Minibinder variants against an Acinetobacter antitoxin

The target was the antitoxin Xre/MbcA/ParS-like toxin-binding domain-containing protein from Acinetobacter.

Target sequence: MNNETDISKSQVLAIAIFNLAEQLQLQEFELALVLDLSKAELSSIINQKELEPDTTAGKRAITLINIYQALFSLTGGDLSWMRQFINSPNKLLDEQTPRSLIQTEHGLSAVLRLLGRLQPH

Starting minibinder sequence: MEETFRKIRSTFIRKAEDLGLDELAERIRNMSNEELIELVREIIDGVESGKYKPPNAESPEQVKLFFALSIMYHALRQLYGDPRELLAFLES

Folding the sequences together gives this model.
């Protein structure tokens, strides 16, 4: 079967989100909140190494990956600045941190929009 | 060359405003082209030497400033390529 010899979209998404969490130093409980998952549900995804894109968790993961990509572009991939940004209160986010805001659907959208404004034209 | 100064100025002003650095944005708006070249030089020198890395910031205000200068540097790279070559062009 084609999926047995190729990396599936769900496997790619899982790999991407776990690598993102490691690079941005998100703890497992934080990633569970970002993906709107229980600890047990996240543990299952970690063990299966698959995250279905067409689920709530998958869509939130895709949004978080888009945030990561925008931040990477903005900083030239400087991990120290990427980490500083997510941990810093931001006036345009009502003095909340991106790290706390990404734990909600509304906050994920707000952070992505802010980063979109910061891109060069 | 005047178009290049206008684009750099507008790009830097937008970055500063979007990060809540309104005083910096106003200063850039009022800079001469010669002063803008000096700012570009300071940004390039500072970023490439590591001067504007997060550990060097001593206040929340400096964190915002250093971030703005760093993203201005990368904006120049994205728009114009090698920032040192851009600086040489501006100084010609």
């Amino acid at each position: 079967m084609n999926n047995e010899t190729d990396i599936s979209k769900s496997q790619v998404l899982a790999i991407a989100i776990f690598n993102l969490a490691e690079q941005l130093q998100l703890q497992e409980f934080e990633l569970a909140l970002v993906l709107d998952l229980s600890k047990a549900e996240l543990s299952s995804i970690i063990n299966q190494k698959e995250l279905e894109p067409d689920t709530t968790a998958g869509k939130r993961a895709i949004t978080l990956i888009n945030i990561y990509q925008a931040l990477f572009s903005l900083t030239g991939g400087d991990l120290s600045w990427m980490r500083q940004f997510i941990n810093s209160p931001n006036k345009l986010l009502d003095e909340q941190t991106p790290r706390s805001l990404i734990q909600t659907e509304h906050g994920l959208s707000a952070v992505l929009r802010l980063l979109g404004r910061l891109q060069p034209h | 060359m005047e178009e290049t100064f206008r684009k750099i100025r507008s790009t830097f002003i937008r970055k500063a405003e979007d990060l809540g650095l309104d005083e910096l944005a106003e200063r850039i708006r009022n800079m001469s082209n010669e002063e803008l070249i000096e700012l570009v030089r300071e940004i390039i020198d500072g970023v490439e030497s590591g001067k504007y890395k997060p550990p060097n910031a001593e206040s929340p205000e400096q964190v915002k400033l250093f971030f703005a200068l760093s993203i201005m540097y990368h904006a120049l790279r994205q728009l114009y390529g090698d920032p040192r070559e851009l600086l040489a062009f501006l100084e010609s």

All structures and effects on binding described here were computed, and none was tested by experiment.

The first step, D18T in helix 1 of the binder, was predicted to stabilize the complex. Asp18 had formed a salt bridge with the target's Arg117, whereas Thr18 lay against both Arg117 and Leu118. Threonine's methyl group may have suited this partly nonpolar surface better than a carboxylate did. Elsewhere, binder Ala75 and Leu79 came to rest on target Pro120, and binder Lys15 lost its hydrogen bond to the backbone of target Gln119. This variant became the parent sequence, the base for further replacements.

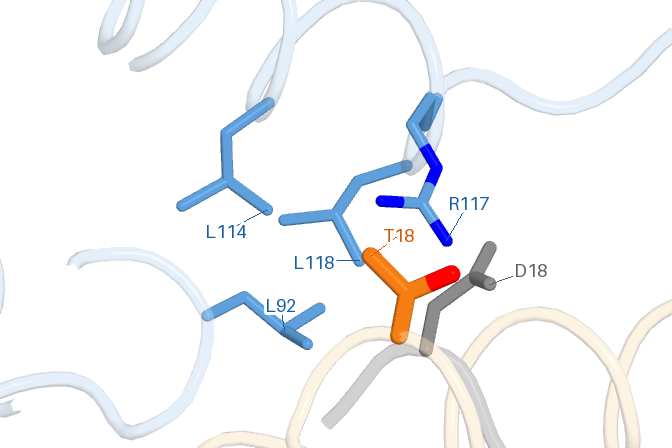
D18T beside target Leu92, Leu114, Arg117 and Leu118, with the old side chain in gray, the new one in orange and target residues in blue. Throughout, dashed lines are the polar contacts of just the one model drawn; the description keeps to bonds found in a majority of the models.

V63G/L86V was predicted to be highly damaging and was discarded. In the parent, Val63 of helix 4 had leaned on the target's Trp81 and Gln84, while Leu86 of helix 5 had no consistent contact with the target. The variant could not be placed reliably. Glycine would remove the packing side chain and could loosen the helix, but the two replacements were not tested separately.

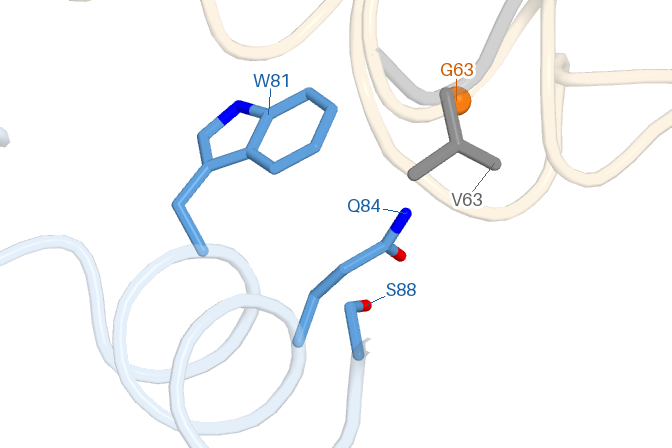
V63G with target Trp81, Gln84 and Ser88.

The loop replacement P54L was predicted to diminish binding. Leu54 touched the same target residues as the proline had: Ser80, Trp81 and Gln84. Binder Asp22 gained a salt bridge to target Lys91, but binder Arg14 and Thr18 stopped packing against target His121 and Arg117, respectively, and binder Ser70 lost its hydrogen bond to Trp81. Proline restricts the backbone and may have held the loop in a useful shape. Pro54 was retained.

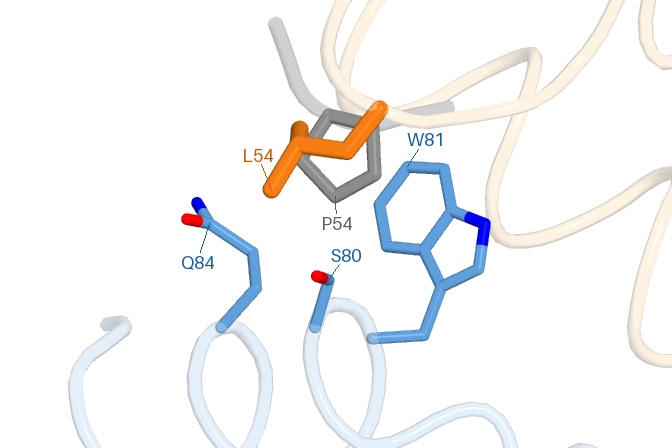
P54L next to target Ser80, Trp81 and Gln84.

H74Q, in helix 4, was inferior to the parent sequence by the score. His74 had covered the target's Leu74, Thr75 and Gly76 and hydrogen-bonded to the Thr75 backbone. With glutamine, no dependable binding arrangement emerged. An amide can also form hydrogen bonds, so the flat, rigid histidine ring may have been what was missed. The replacement was dropped.

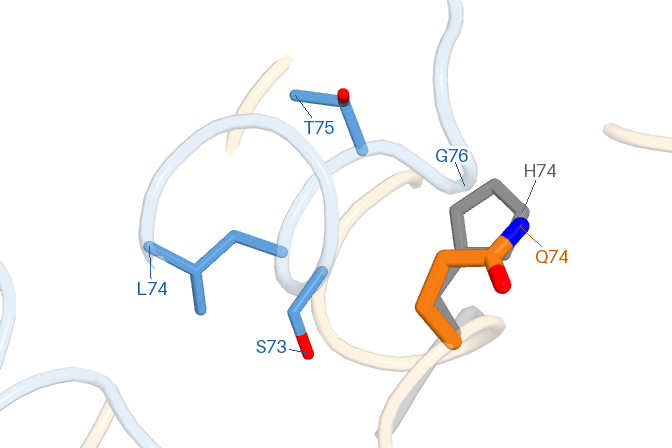
H74Q alongside target Ser73, Leu74, Thr75 and Gly76.

The next step, Y52R, was predicted to destabilize the complex severely. Tyr52, in the binder's loop, had made a backbone hydrogen bond with the target's Trp81, and the variant's position on the target was uncertain. That bond does not explain the result, since arginine has the same backbone. Possibly the aromatic ring supported the loop in a way that a flexible, charged side chain could not. The parent kept its tyrosine.

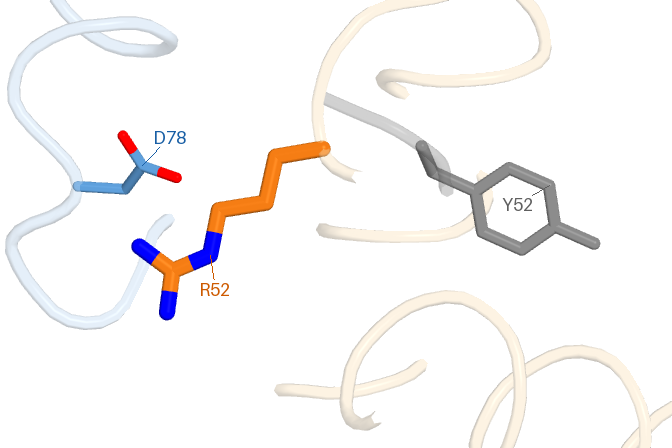
Y52R, overlaid on the parent's pose, with target Asp78.

Together, K7R/L24F were predicted to be beneficial. Arg7 in helix 1 hydrogen-bonded to the backbone of the target's His121, as Lys7 had, and binder position 24 in helix 2 had no lasting target contact with either side chain. Binder Lys15 gained packing against target Leu118, while binder Thr18 lost contact with target Arg117. Arginine may have offered better hydrogen-bond geometry, or phenylalanine may have firmed up the binder's fold, but the contacts did not settle which. Both entered the parent sequence.

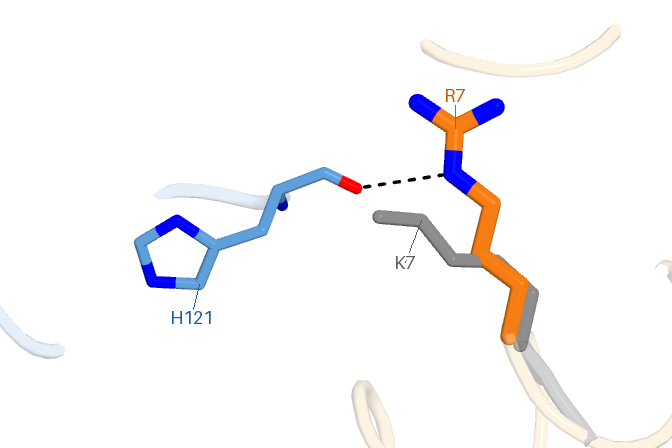
K7R near target His121.

P54L was then tried on this new parent, where it was predicted to be deleterious. Pro54 had rested on the target's Ser80 and Trp81, and leucine reached Gln84 as well. Binder His74 gained contact with target Leu74, and the hydrogen bond from binder Ser70 to Trp81 disappeared again. The same result in both backgrounds suggested that proline's rigidity was worth more than leucine's reach, and the proline stayed.

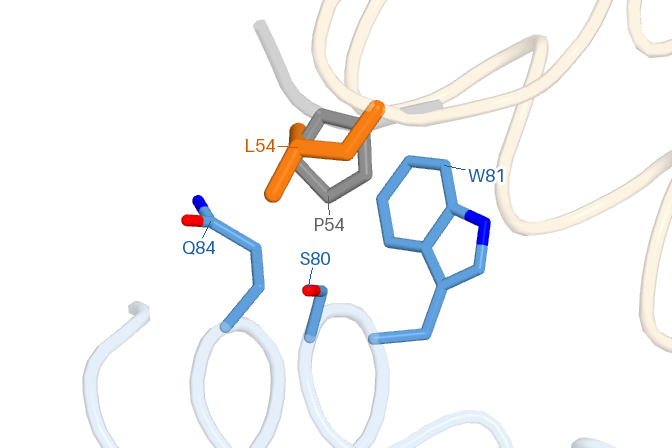
P54L with the target's Ser80, Trp81 and Gln84.

K15M/V63A was predicted to diminish binding sharply and was not kept. Binder Lys15 had lain against the target's Leu118 and hydrogen-bonded to its backbone, and binder Val63 had touched target Trp81 and Gln84. The variant gave no trustworthy model of the complex. Methionine's side chain cannot donate a hydrogen bond, and alanine covers less surface than valine, so either loss could have been responsible.

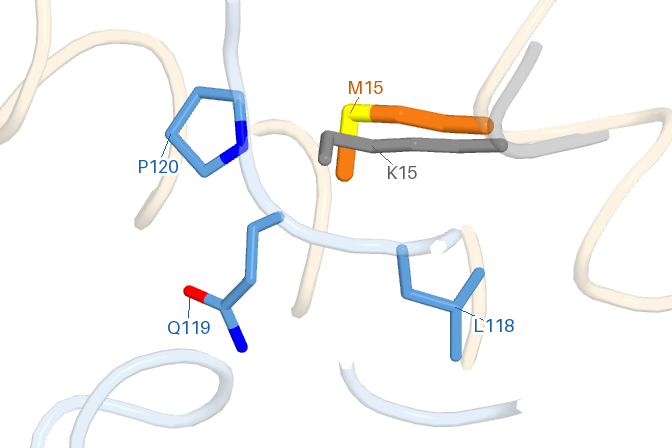
K15M, superimposed on the parent's pose, with target Leu118, Gln119 and Pro120.

By the score, T18D/K53A was far inferior to the parent sequence, which remained as it was. Thr18 had nestled against the target's Leu92 and Leu118, and Lys53 in the binder's loop had formed a salt bridge with target Asp78. No new contacts could be assigned with confidence. The pair returned a charge to a leucine-lined spot and removed a charged partner for Asp78. Aspartate had already fared worse than threonine in the first step, but the share due to K53A was unknown.

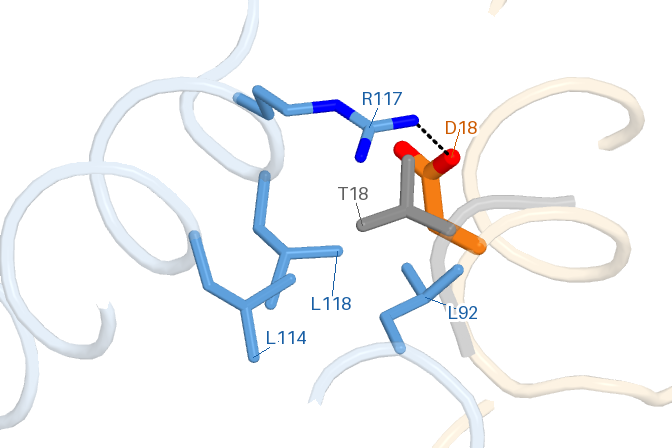
T18D among target Leu92, Leu114, Arg117 and Leu118.

K15Q, in helix 1, was predicted to boost binding greatly. Like lysine, Gln15 sat against the target's Leu118 and hydrogen-bonded to its backbone. The gains appeared around it: binder Thr11 met target Pro120, binder Arg14 hydrogen-bonded to the backbone of target Gln119, and binder Ile71 reached Leu118. A shorter, uncharged donor may have let this end of the target settle more closely against helices 1 and 4. Gln15 was carried forward.

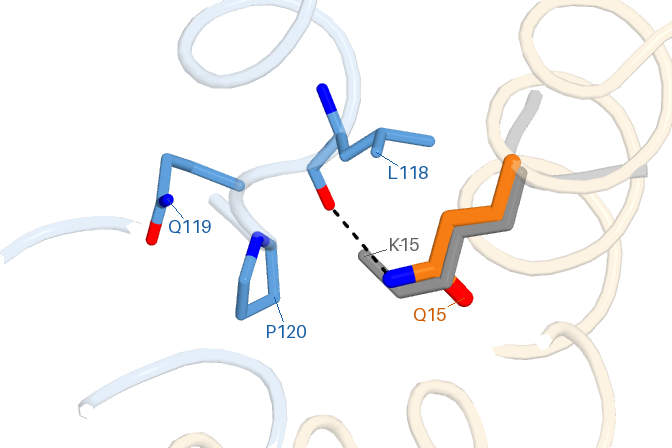
K15Q beside target Leu118, Gln119 and Pro120.

In helix 4, I71S was predicted to be strongly deleterious. Ile71 had spanned the target's Leu74 and Leu118, and with serine the binder found no well-defined position. A small polar side chain probably left a gap between these leucines and gave them little nonpolar surface to pack against. Isoleucine was kept.

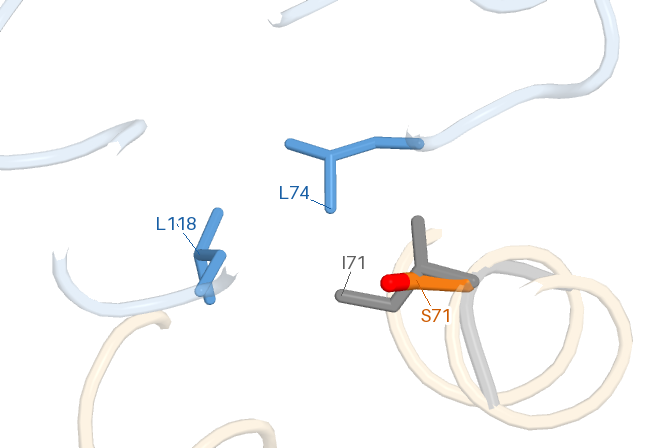
I71S, laid onto the parent's pose, with target Leu74 and Leu118.

The neighboring replacements F66Y/F67T were predicted to destabilize the complex. Tyr66 preserved the contact that Phe66 had made with the target's Trp81. Phe67 had pressed against target Trp81 and Phe85, whereas Thr67 only grazed these and Gln84. Binder Val63 also lost its packing with Trp81, binder Ser70 its hydrogen bond to that residue, and binder Ile71 its contact with target Leu118. Removing the ring at position 67 from an aromatic cluster seemed the likelier cause, though no variant isolated it. Neither replacement was adopted.

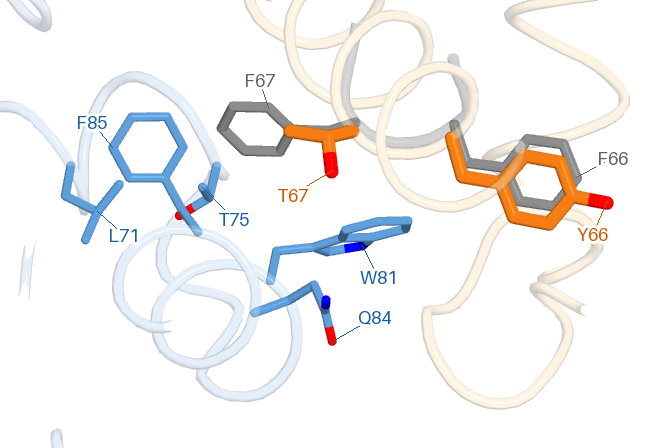
F66Y/F67T with target Leu71, Thr75, Trp81, Gln84 and Phe85.

S70A, also in helix 4, was predicted to be neutral. Ser70 had both touched the target's Trp81 and hydrogen-bonded to it, while Ala70 kept only the packing. The bond apparently added little, or alanine's preference for helices made up for it. This also made its loss a weak explanation for the P54L results. The parent sequence kept Ser70.

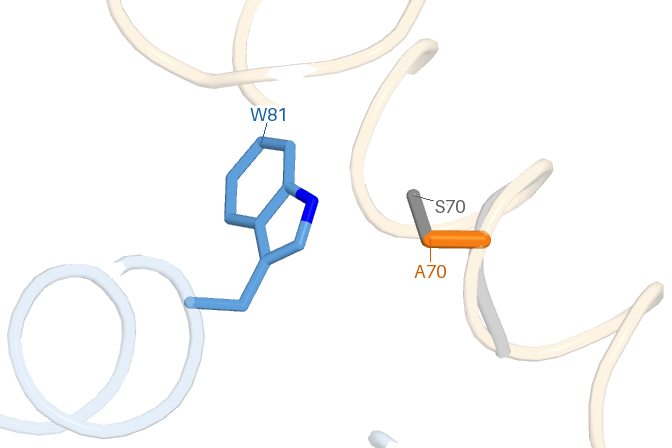
S70A next to target Trp81.

For L19F, in helix 1, the prediction was diminished binding. Phe19 lay against the target's Leu118 just as Leu19 had. Binder Phe67 gained a contact with target Thr75, but binder Ile71 lost its hold on Leu118. The larger ring may have crowded a surface shared by several binder side chains, and the variant was set aside.

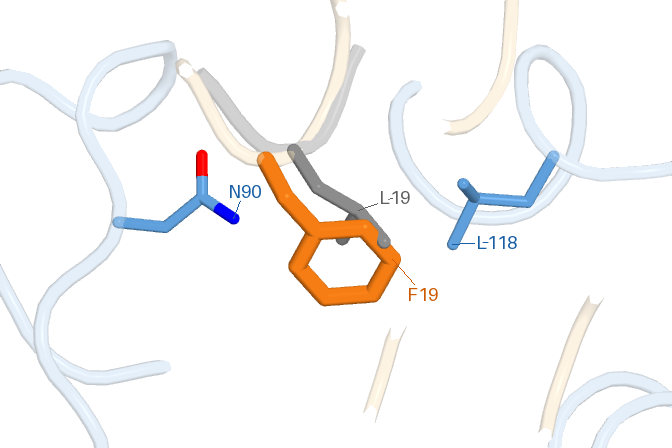
L19F near target Asn90 and Leu118.

Y52F was predicted to be tolerated, with essentially no change from the parent. Phe52 kept the backbone hydrogen bond with the target's Trp81. Taken with Y52R, this suggested that the ring mattered to the binder's loop and that the hydroxyl was dispensable. Tyr52 remained in the parent sequence.

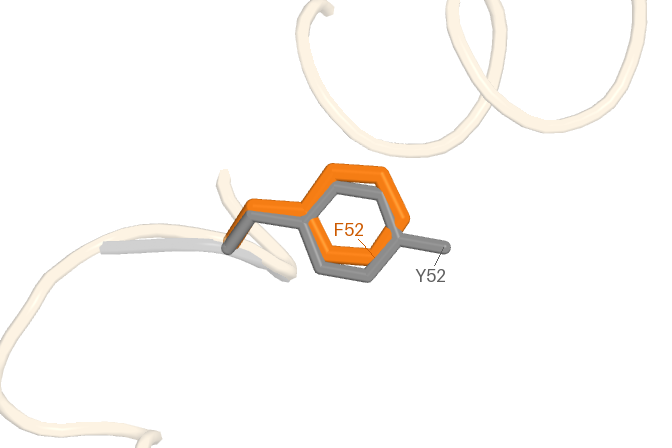
Y52F, with no target residue close enough to be drawn.

With R7K/S49A, the predicted effect was neutral. Arg7 had hydrogen-bonded to the backbone of the target's His121, which Lys7 merely brushed. Binder position 49, in helix 3, made no persistent target contact as serine or alanine. Unless S49A offset a loss, arginine was not essential, which hinted that L24F had contributed to the earlier paired gain. The parent was left unchanged.

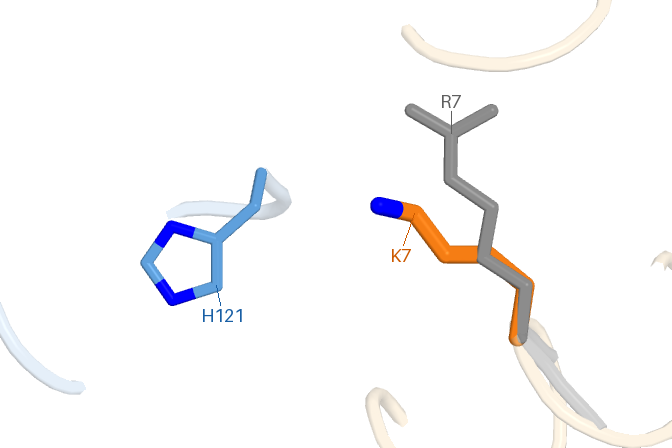
R7K beside target His121.

The best design overall carried K7R/K15Q/D18T/L24F. It was far superior to the starting sequence by the score, and its interface was predicted with confidence.

Final minibinder sequence: MEETFRRIRSTFIRQAETLGLDEFAERIRNMSNEELIELVREIIDGVESGKYKPPNAESPEQVKLFFALSIMYHALRQLYGDPRELLAFLES

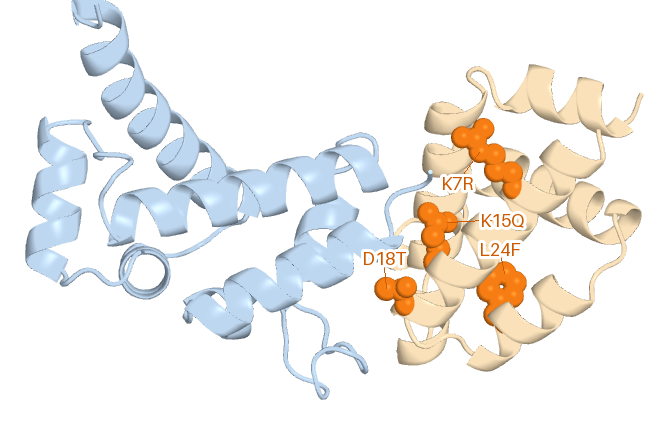
The whole final complex, with the target in pale blue, the binder in pale orange and the side chains that differ from the start as orange spheres.

The predictions favored a binder that covered two regions of this target. Around the target's Trp81, Gln84 and Phe85, they favored nonpolar bulk from binder Val63, Phe66 and Phe67, with either serine or alanine at position 70. The binder's loop did best with proline at 54 and an aromatic ring at 52, while its Lys53 paired with target Asp78. Nearby, binder His74 was preferred to glutamine against the target's Leu74 to Gly76.

Around the target's Leu118 and the tail ending at His121, the predictions favored uncharged side chains of moderate size at the center of the contact: on the binder, glutamine at 15 to hydrogen-bond with the target backbone, threonine at 18 even at the cost of a salt bridge, leucine at 19, and isoleucine at 71 to span target Leu74 and Leu118. Binder Arg7 and Phe24 were supported only as a pair. The binder changes that the predictions disfavored were aspartate at 18, a bulky ring at 19, arginine at 52, leucine at 54 and a small polar residue at 71. Shrinking positions 63 or 67, placing methionine at 15 and removing the charge at 53 also looked best avoided, although each was seen only alongside another replacement.